An exposed β-strand poses a mixed chemical problem: its backbone offers hydrogen bonds, while its side chains put greasy and charged groups close together. The target here, a CheW-like domain-containing protein from unclassified Acidobacteriota, presents such a site to a 63-residue minibinder.

Target sequence: MDAPAPETRESGTGSPGARCILAFTLETQEFGLPLDAIVEIIAHGHVTPVPHPEPAIEGILPLRGRMVTLLNLRRLLDRPEREAGSSAQIIVTETSGDLLGLVVDTVTRVMTTSAIPEPLERVAGLDGAGPFEGTVRSGDGRMILLDLPAILRGLE

Starting binder: MKLIVIRVLRSEASPEQLSRYRALIAEINAEGVPARMEFEGDYVTFSVTPESMQRVLEEINKN

Backbone model:
């Protein structure tokens, strides 16, 4: 059946505030970002190094005729480097037409939450203007939600 | 509806892992949910719905 998807927007009850979040880890801490910002998830492979004033920028990844800046989140958040030989993954995001690849340890799952993010207390090595929207409960702990627009502004 | 692309390195996937990937994609398709797995260059490329991402990521992360 190839009927068009029903677009009964009305019931436009709209979303009840639920959000789909892509979860990933750095070390043991779970982080998240909006699923609708994700373009692609790629195993971290060879990267073309590019000099940049921001030490957290690892290089670039060409992707279908566009260039994706690769931001190493461990470095951005002042976490220890990954062990040599360990795997990493790249989350390619798009925000307002800008592509950004986030290098993370492991992309783990998708979750849905309707919780309103709570303020983040300072995380070691980060200031209060860090790139975080806040935290939400996730299992027995809390997931830190990234603020992609803030990350992009910090890279100018 | 919308498919999310996930790429893993082919050189890091054993034949047994590829078999598990194929079986998982087949299970998802048998449930009537769109999912694909293809080889593209050095990658095994998955195209899956957001609802299926966790199952696929779990299988990938077993590597």

All structures and binding effects here are model predictions, and experiments might show otherwise. Each trial modifies the parent, the best design so far. Residues are the binder's unless marked as the target's.

## Trial 1: L57W

Problem: L57, in helix 2, rests against target V107. What does tryptophan do here?

Solution: Predicted affinity is lower. W57 adds contacts with target I41, A43 and Q89 and hydrogen-bonds to the target V107 backbone, but I6 loses target I41. The bulky ring may displace neighbouring packing.

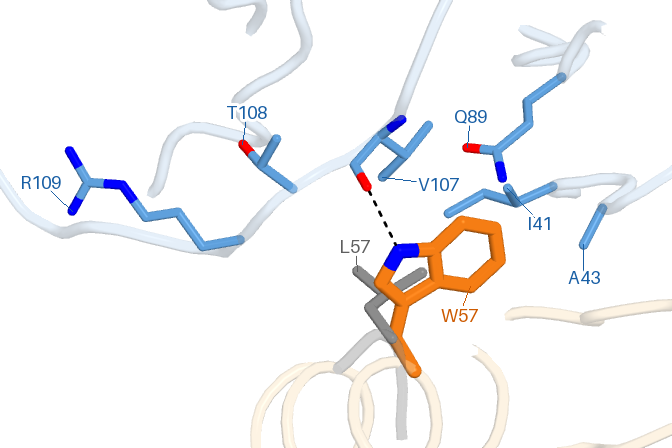
L57W near target I41, A43, Q89 and V107, with the old side chain gray, the new orange and target residues blue. These views use one predicted model apiece and draw its polar contacts as dashes; the description keeps to bonds found in a majority of the models.

## Trial 2: V5T

Problem: V5, in strand 1, touches target E40 and pairs with the target I41 backbone. How does threonine compare?

Solution: The variant is expected to be a stronger binder and becomes the parent. T5 keeps both contacts, and L9 gains target H46. Threonine preserves valine's strand-favoring branched shape, and its hydroxyl probably suits the neighbouring carboxylate better.

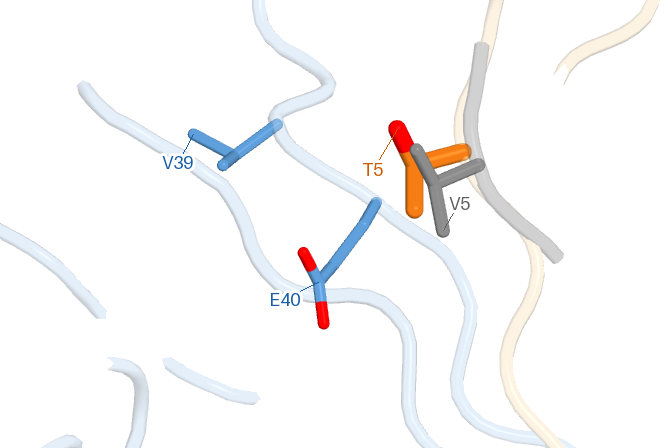
V5T beside target V39 and E40.

## Trial 3: E12H and Q54Y

Problem: Loop residue E12 touches target H44, and Q54 in helix 2 touches target R109. What do two rings change?

Solution: Predicted affinity is about the same, so the parent stays. Both contacts persist, while M53 gains target R109 and I60 gains target A43, without evident benefit.

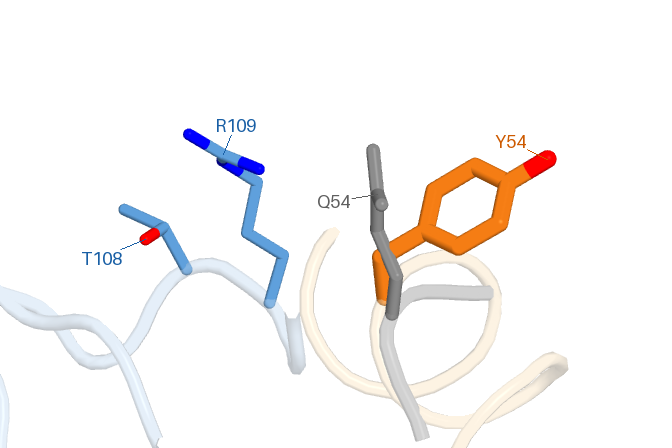
Q54Y beside target T108 and R109.

## Trial 4: I6D

Problem: I6, in strand 1, lies against target I41. What happens with aspartate?

Solution: Predicted affinity hardly moves, and the parent stands. D6 still touches target I41. New hydrogen bonds from K2 and T5 to the target backbone may offset packing lost at target H44, H46 and V110.

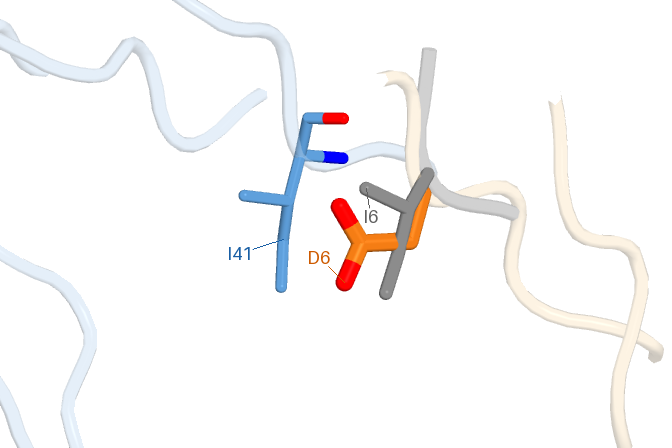
I6D beside target I41.

## Trial 5: R7M and E12K

Problem: R7, in strand 1, forms a salt bridge with target E40 and backbone bonds with target I41 and A43, but sits near positive target R64. E12 touches target H44. How do these replacements fare?

Solution: A weaker binder is expected. M7 keeps the backbone bonds and meets target I42 and L63, K12 retains target H44, and the binder's own E40 pairs with target R64. Losing R7's salt bridge may outweigh these gains, though neither replacement is isolated.

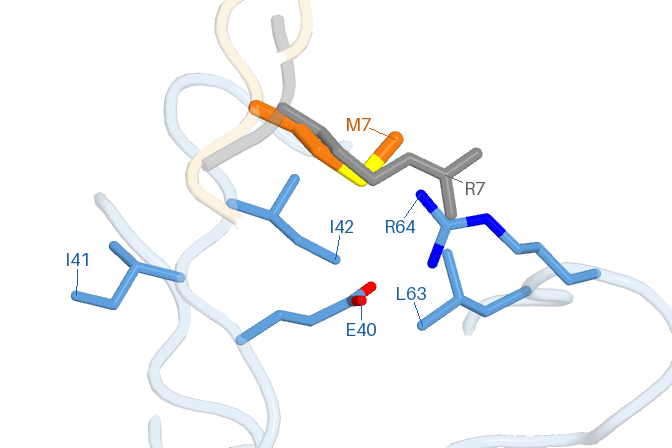
R7M among target E40, I42, L63 and R64.

## Trial 6: L57D

Problem: L57 covers target V107. What follows from making it acidic?

Solution: Predicted affinity is far lower, and no reliable binding arrangement emerges. Burying a carboxylate against valine is probably costly. Together with L57W, this suggests a place for a medium-sized hydrophobic residue.

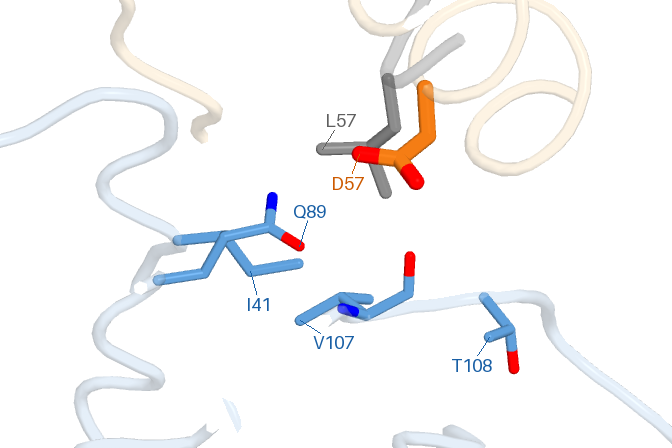
L57D near target I41, Q89 and V107.

## Trial 7: I6K and E12Q

Problem: I6 contacts target I41, and E12 contacts target H44. What do lysine and glutamine do?

Solution: This is expected to be a much weaker binder, and its placement is uncertain. Since aspartate is tolerated at position 6, lysine's length or positive charge may be responsible, but E12Q could contribute.

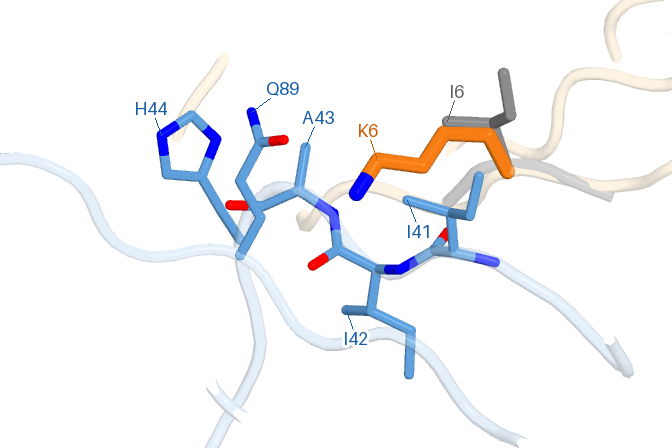
I6K near target I41, A43 and Q89.

## Trial 8: R7K

Problem: R7 pairs its charge with target E40. How does lysine compare?

Solution: Predicted affinity is similar, and the parent keeps arginine. K7 preserves the salt bridge and backbone bonds and touches target I42, while L9 and E12 lose target H44. Positive charge seems to matter more than which residue supplies it.

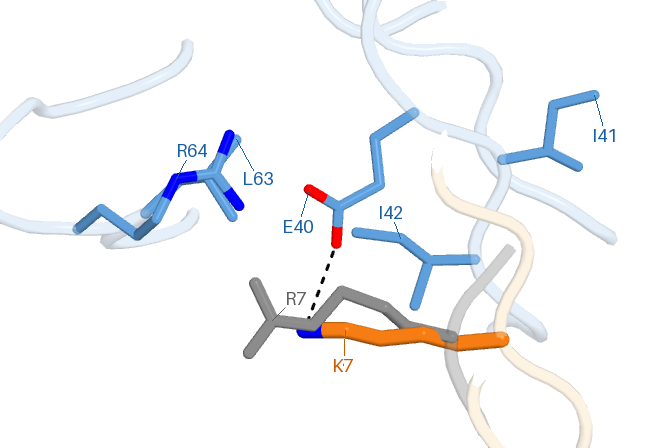
R7K among target E40, I42 and R64.

## Trial 9: I6F

Problem: I6 sits on target I41. What does an aromatic replacement bring?

Solution: Predicted affinity is lower, although F6 reaches both target I41 and A43. The contacts do not explain this; the ring may fit less comfortably than isoleucine or aspartate.

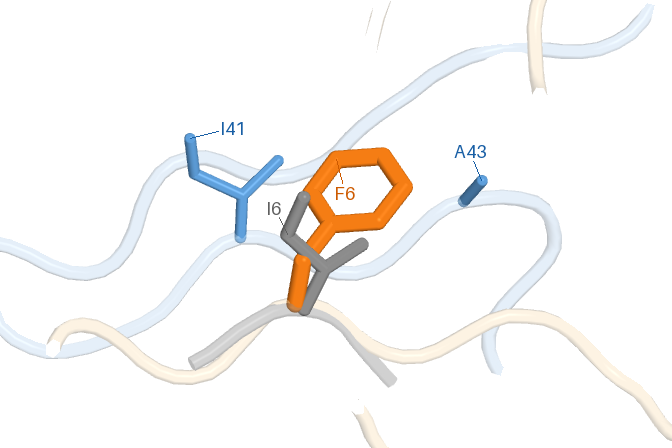
I6F beside target I41 and A43.

## Trial 10: Y43R and M53Q

Problem: Y43, in strand 3, grazes target I42 and H44 through H46. M53, in helix 2, lies against target L22 and V110. What if both become more polar?

Solution: A far weaker binder is expected, with no dependable pose. Glutamine may suit the hydrophobic patch poorly, but its effect cannot be separated from arginine's.

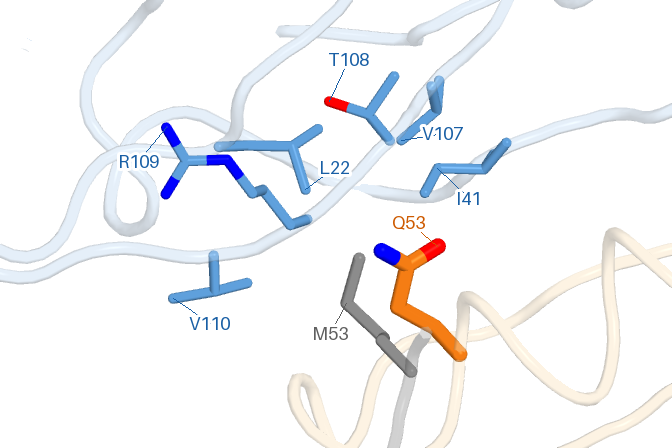
M53Q near target L22, I41 and V110.

## Trial 11: E12L and Y43L

Problem: E12 contacts target H44, while Y43 brushes the same region. How do two leucines fare?

Solution: Predicted affinity is lower. L12 retains target H44, L43 makes no lasting target contact, and L9 loses target H46. Looser coverage of this target loop may be the cause, through either replacement.

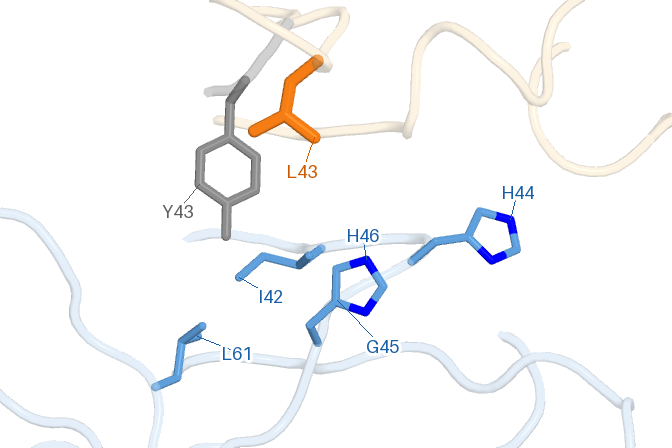
Y43L near target I42, H44 and H46.

## Trial 12: R7H and Q54L

Problem: R7 forms its salt bridge with target E40, and Q54 leans on target R109. What do histidine and leucine change?

Solution: Predicted affinity is much lower. H7 keeps the backbone pairing but trades the salt bridge for a hydrogen bond. L54 retains target R109, while M53 loses target V110. The lost charge, the lost amide or both may matter.

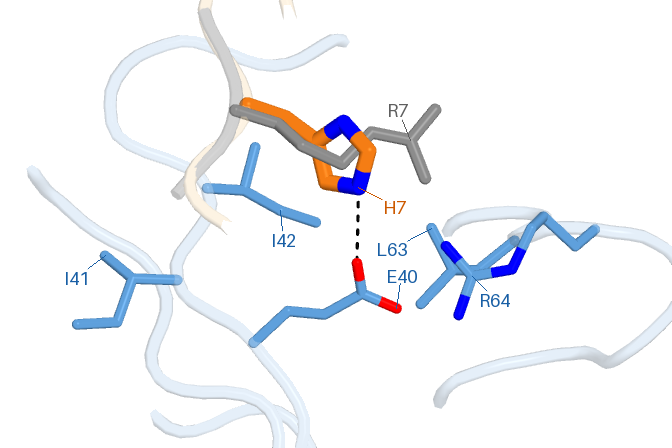
R7H among target E40, I42 and R64.

## Trial 13: Y43F

Problem: Y43 skims target I42 and H44 through H46. Does its hydroxyl matter?

Solution: Predicted affinity is essentially unchanged, and the parent remains. F43 still brushes target I42 and H44, so the hydroxyl appears dispensable.

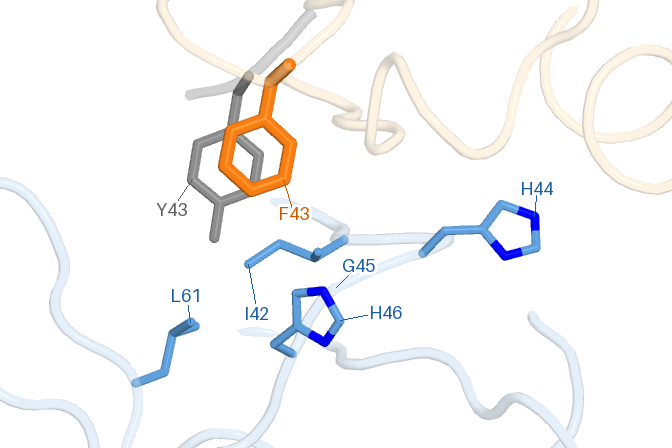
Y43F near target I42, H44 and H46.

## Trial 14: K2R and N61R

Problem: Loop residue K2 only grazes target L35, D36 and I38. N61, in helix 2, hydrogen-bonds to target Q89. What do two arginines do?

Solution: The variant is expected to be a stronger binder and becomes the parent. In a shifted pose, R2 hydrogen-bonds to the backbone of target L35 and I38 and rests on target D36. R61 bonds to the backbone of target T108, as T5 now does with target V39 and Q54 with target V110. Arginine's reach and multiple donors probably suit exposed carbonyls, though neither replacement can be credited alone.

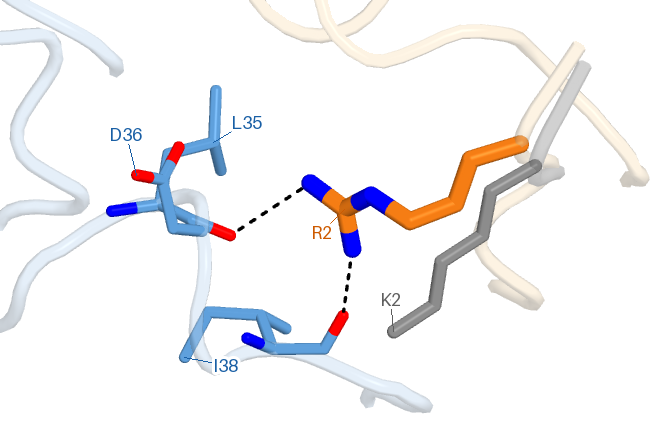
K2R beside target L35, D36 and I38, with the old binder laid onto the new pose.

## Trial 15: L9K

Problem: L9, in strand 1, touches target H44. What happens with lysine?

Solution: Predicted affinity stays level, so leucine is kept. K9 contacts target A43 instead, suggesting some latitude here.

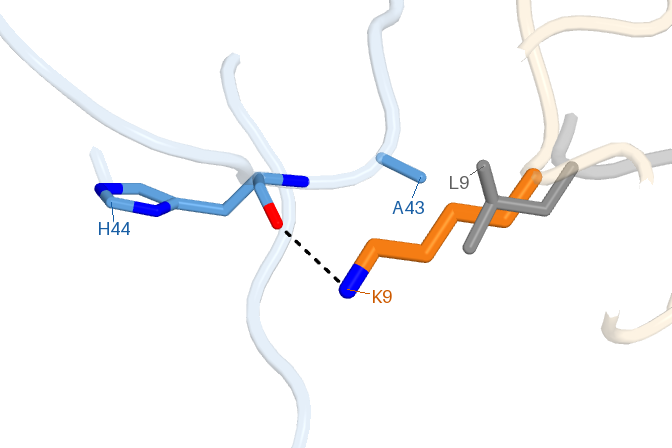
L9K beside target A43 and H44.

## Trial 16: M53W

Problem: M53 now only brushes target L22, L35, I41 and V110. How does a larger hydrophobic residue fare?

Solution: Predicted affinity is far lower, and the binder cannot be placed confidently. Light contact need not mean spare room: rigid tryptophan probably cannot fit where flexible methionine does.

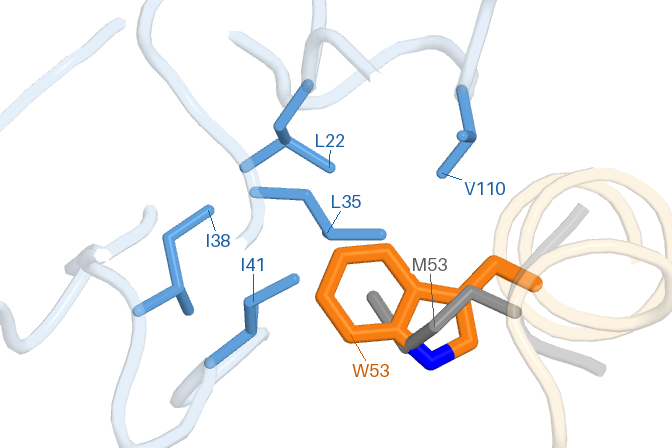
M53W among target L22, L35, I41 and V110.

## Trial 17: V8L

Problem: V8, in strand 1, rests on target A43. What does lengthening it do?

Solution: Predicted affinity is comparable, and the parent is retained. L8 has no persistent target contact, so valine's packing probably contributes little.

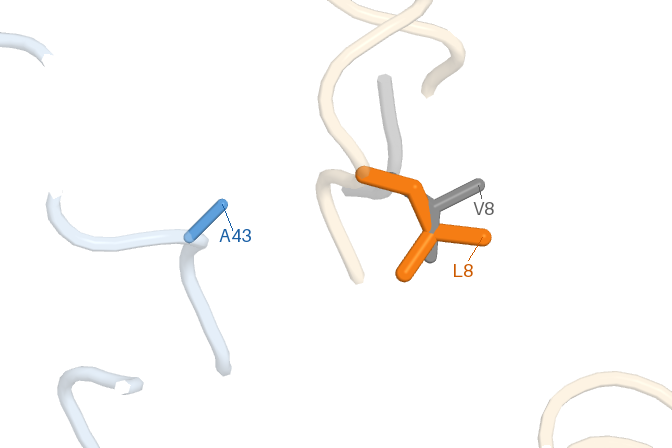
V8L beside target A43.

## Trial 18: E12Y

Problem: E12 now scarcely reaches target H44. How does tyrosine compare?

Solution: A weaker binder is expected. Y12 lies against target H44, and the pose shifts. L9 gains contacts along target H44 through H46, but R2 loses target D36, T5 loses target V39 and Y43 loses target I42. Gains at one end of the strand apparently cost more elsewhere.

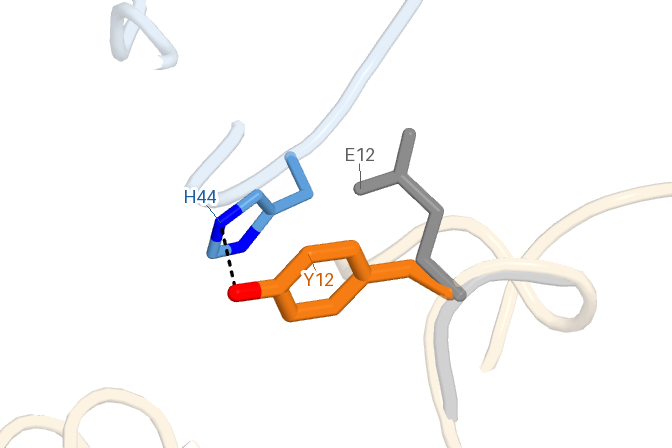
E12Y beside target H44, with the old binder laid onto the new pose.

## Trial 19: Q54L and R61Y

Problem: Q54 touches target R109 and hydrogen-bonds to the target backbone at V110, as R61 does at target T108. What do leucine and tyrosine change?

Solution: Predicted affinity is much lower. Both bonds disappear as the pose shifts. L54 touches target T108 and R109, Y61 turns to bond with the target A43 backbone, and T5 loses target V39. The new contacts probably fail to repay the lost anchors, though each replacement's share is unknown.

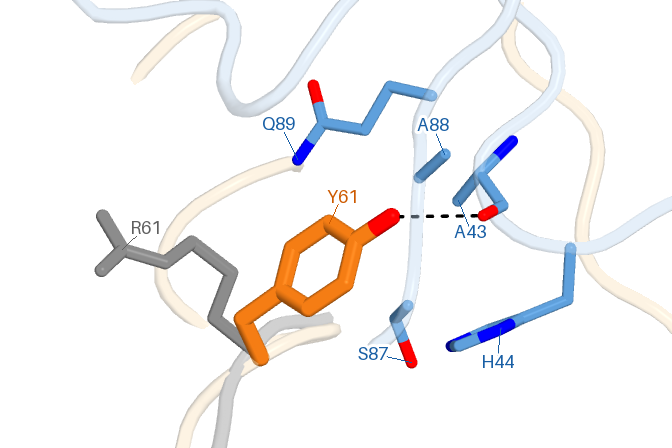
R61Y near target A43, H44 and Q89, with the old binder laid onto the new pose.

## What the target wants

The best design comes from trial 14 and carries K2R, V5T and N61R. It is expected to be a much stronger binder than the starting design, and its interface is confidently predicted.

Final binder: MRLITIRVLRSEASPEQLSRYRALIAEINAEGVPARMEFEGDYVTFSVTPESMQRVLEEIRKN

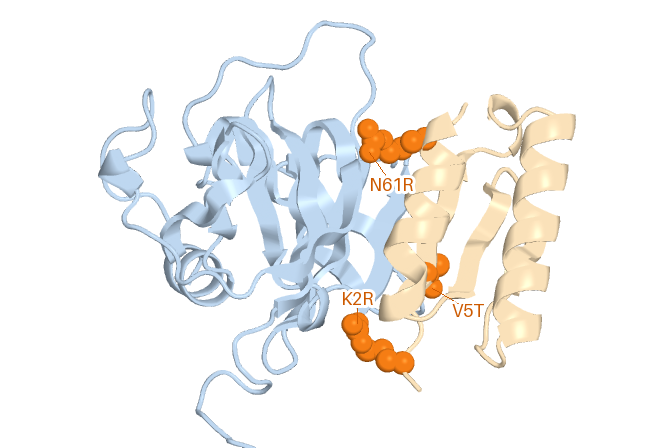
The final complex, with the target pale blue, the binder pale orange and the replaced side chains as orange spheres.

The predictions favor a binder strand paired with the backbone of target V39, I41 and A43, with threonine at position 5 and arginine or lysine at 7 beside target E40. Around this core, they favor hydrogen bonds to the target backbone from glutamine at 54 and from arginines at 2 and 61, which are tested only together. Leucine at 57 and flexible methionine at 53 suit the hydrophobic surface around target V107 and V110.

Positions 8 and 9 allow some variation, and 43 accepts tyrosine or phenylalanine. The predictions argue against bulky aromatics at 6, 53 and 57, tyrosine at 12 and aspartate at 57. Less certainly, they disfavor removing the positive charge at 7 or placing leucine at 54.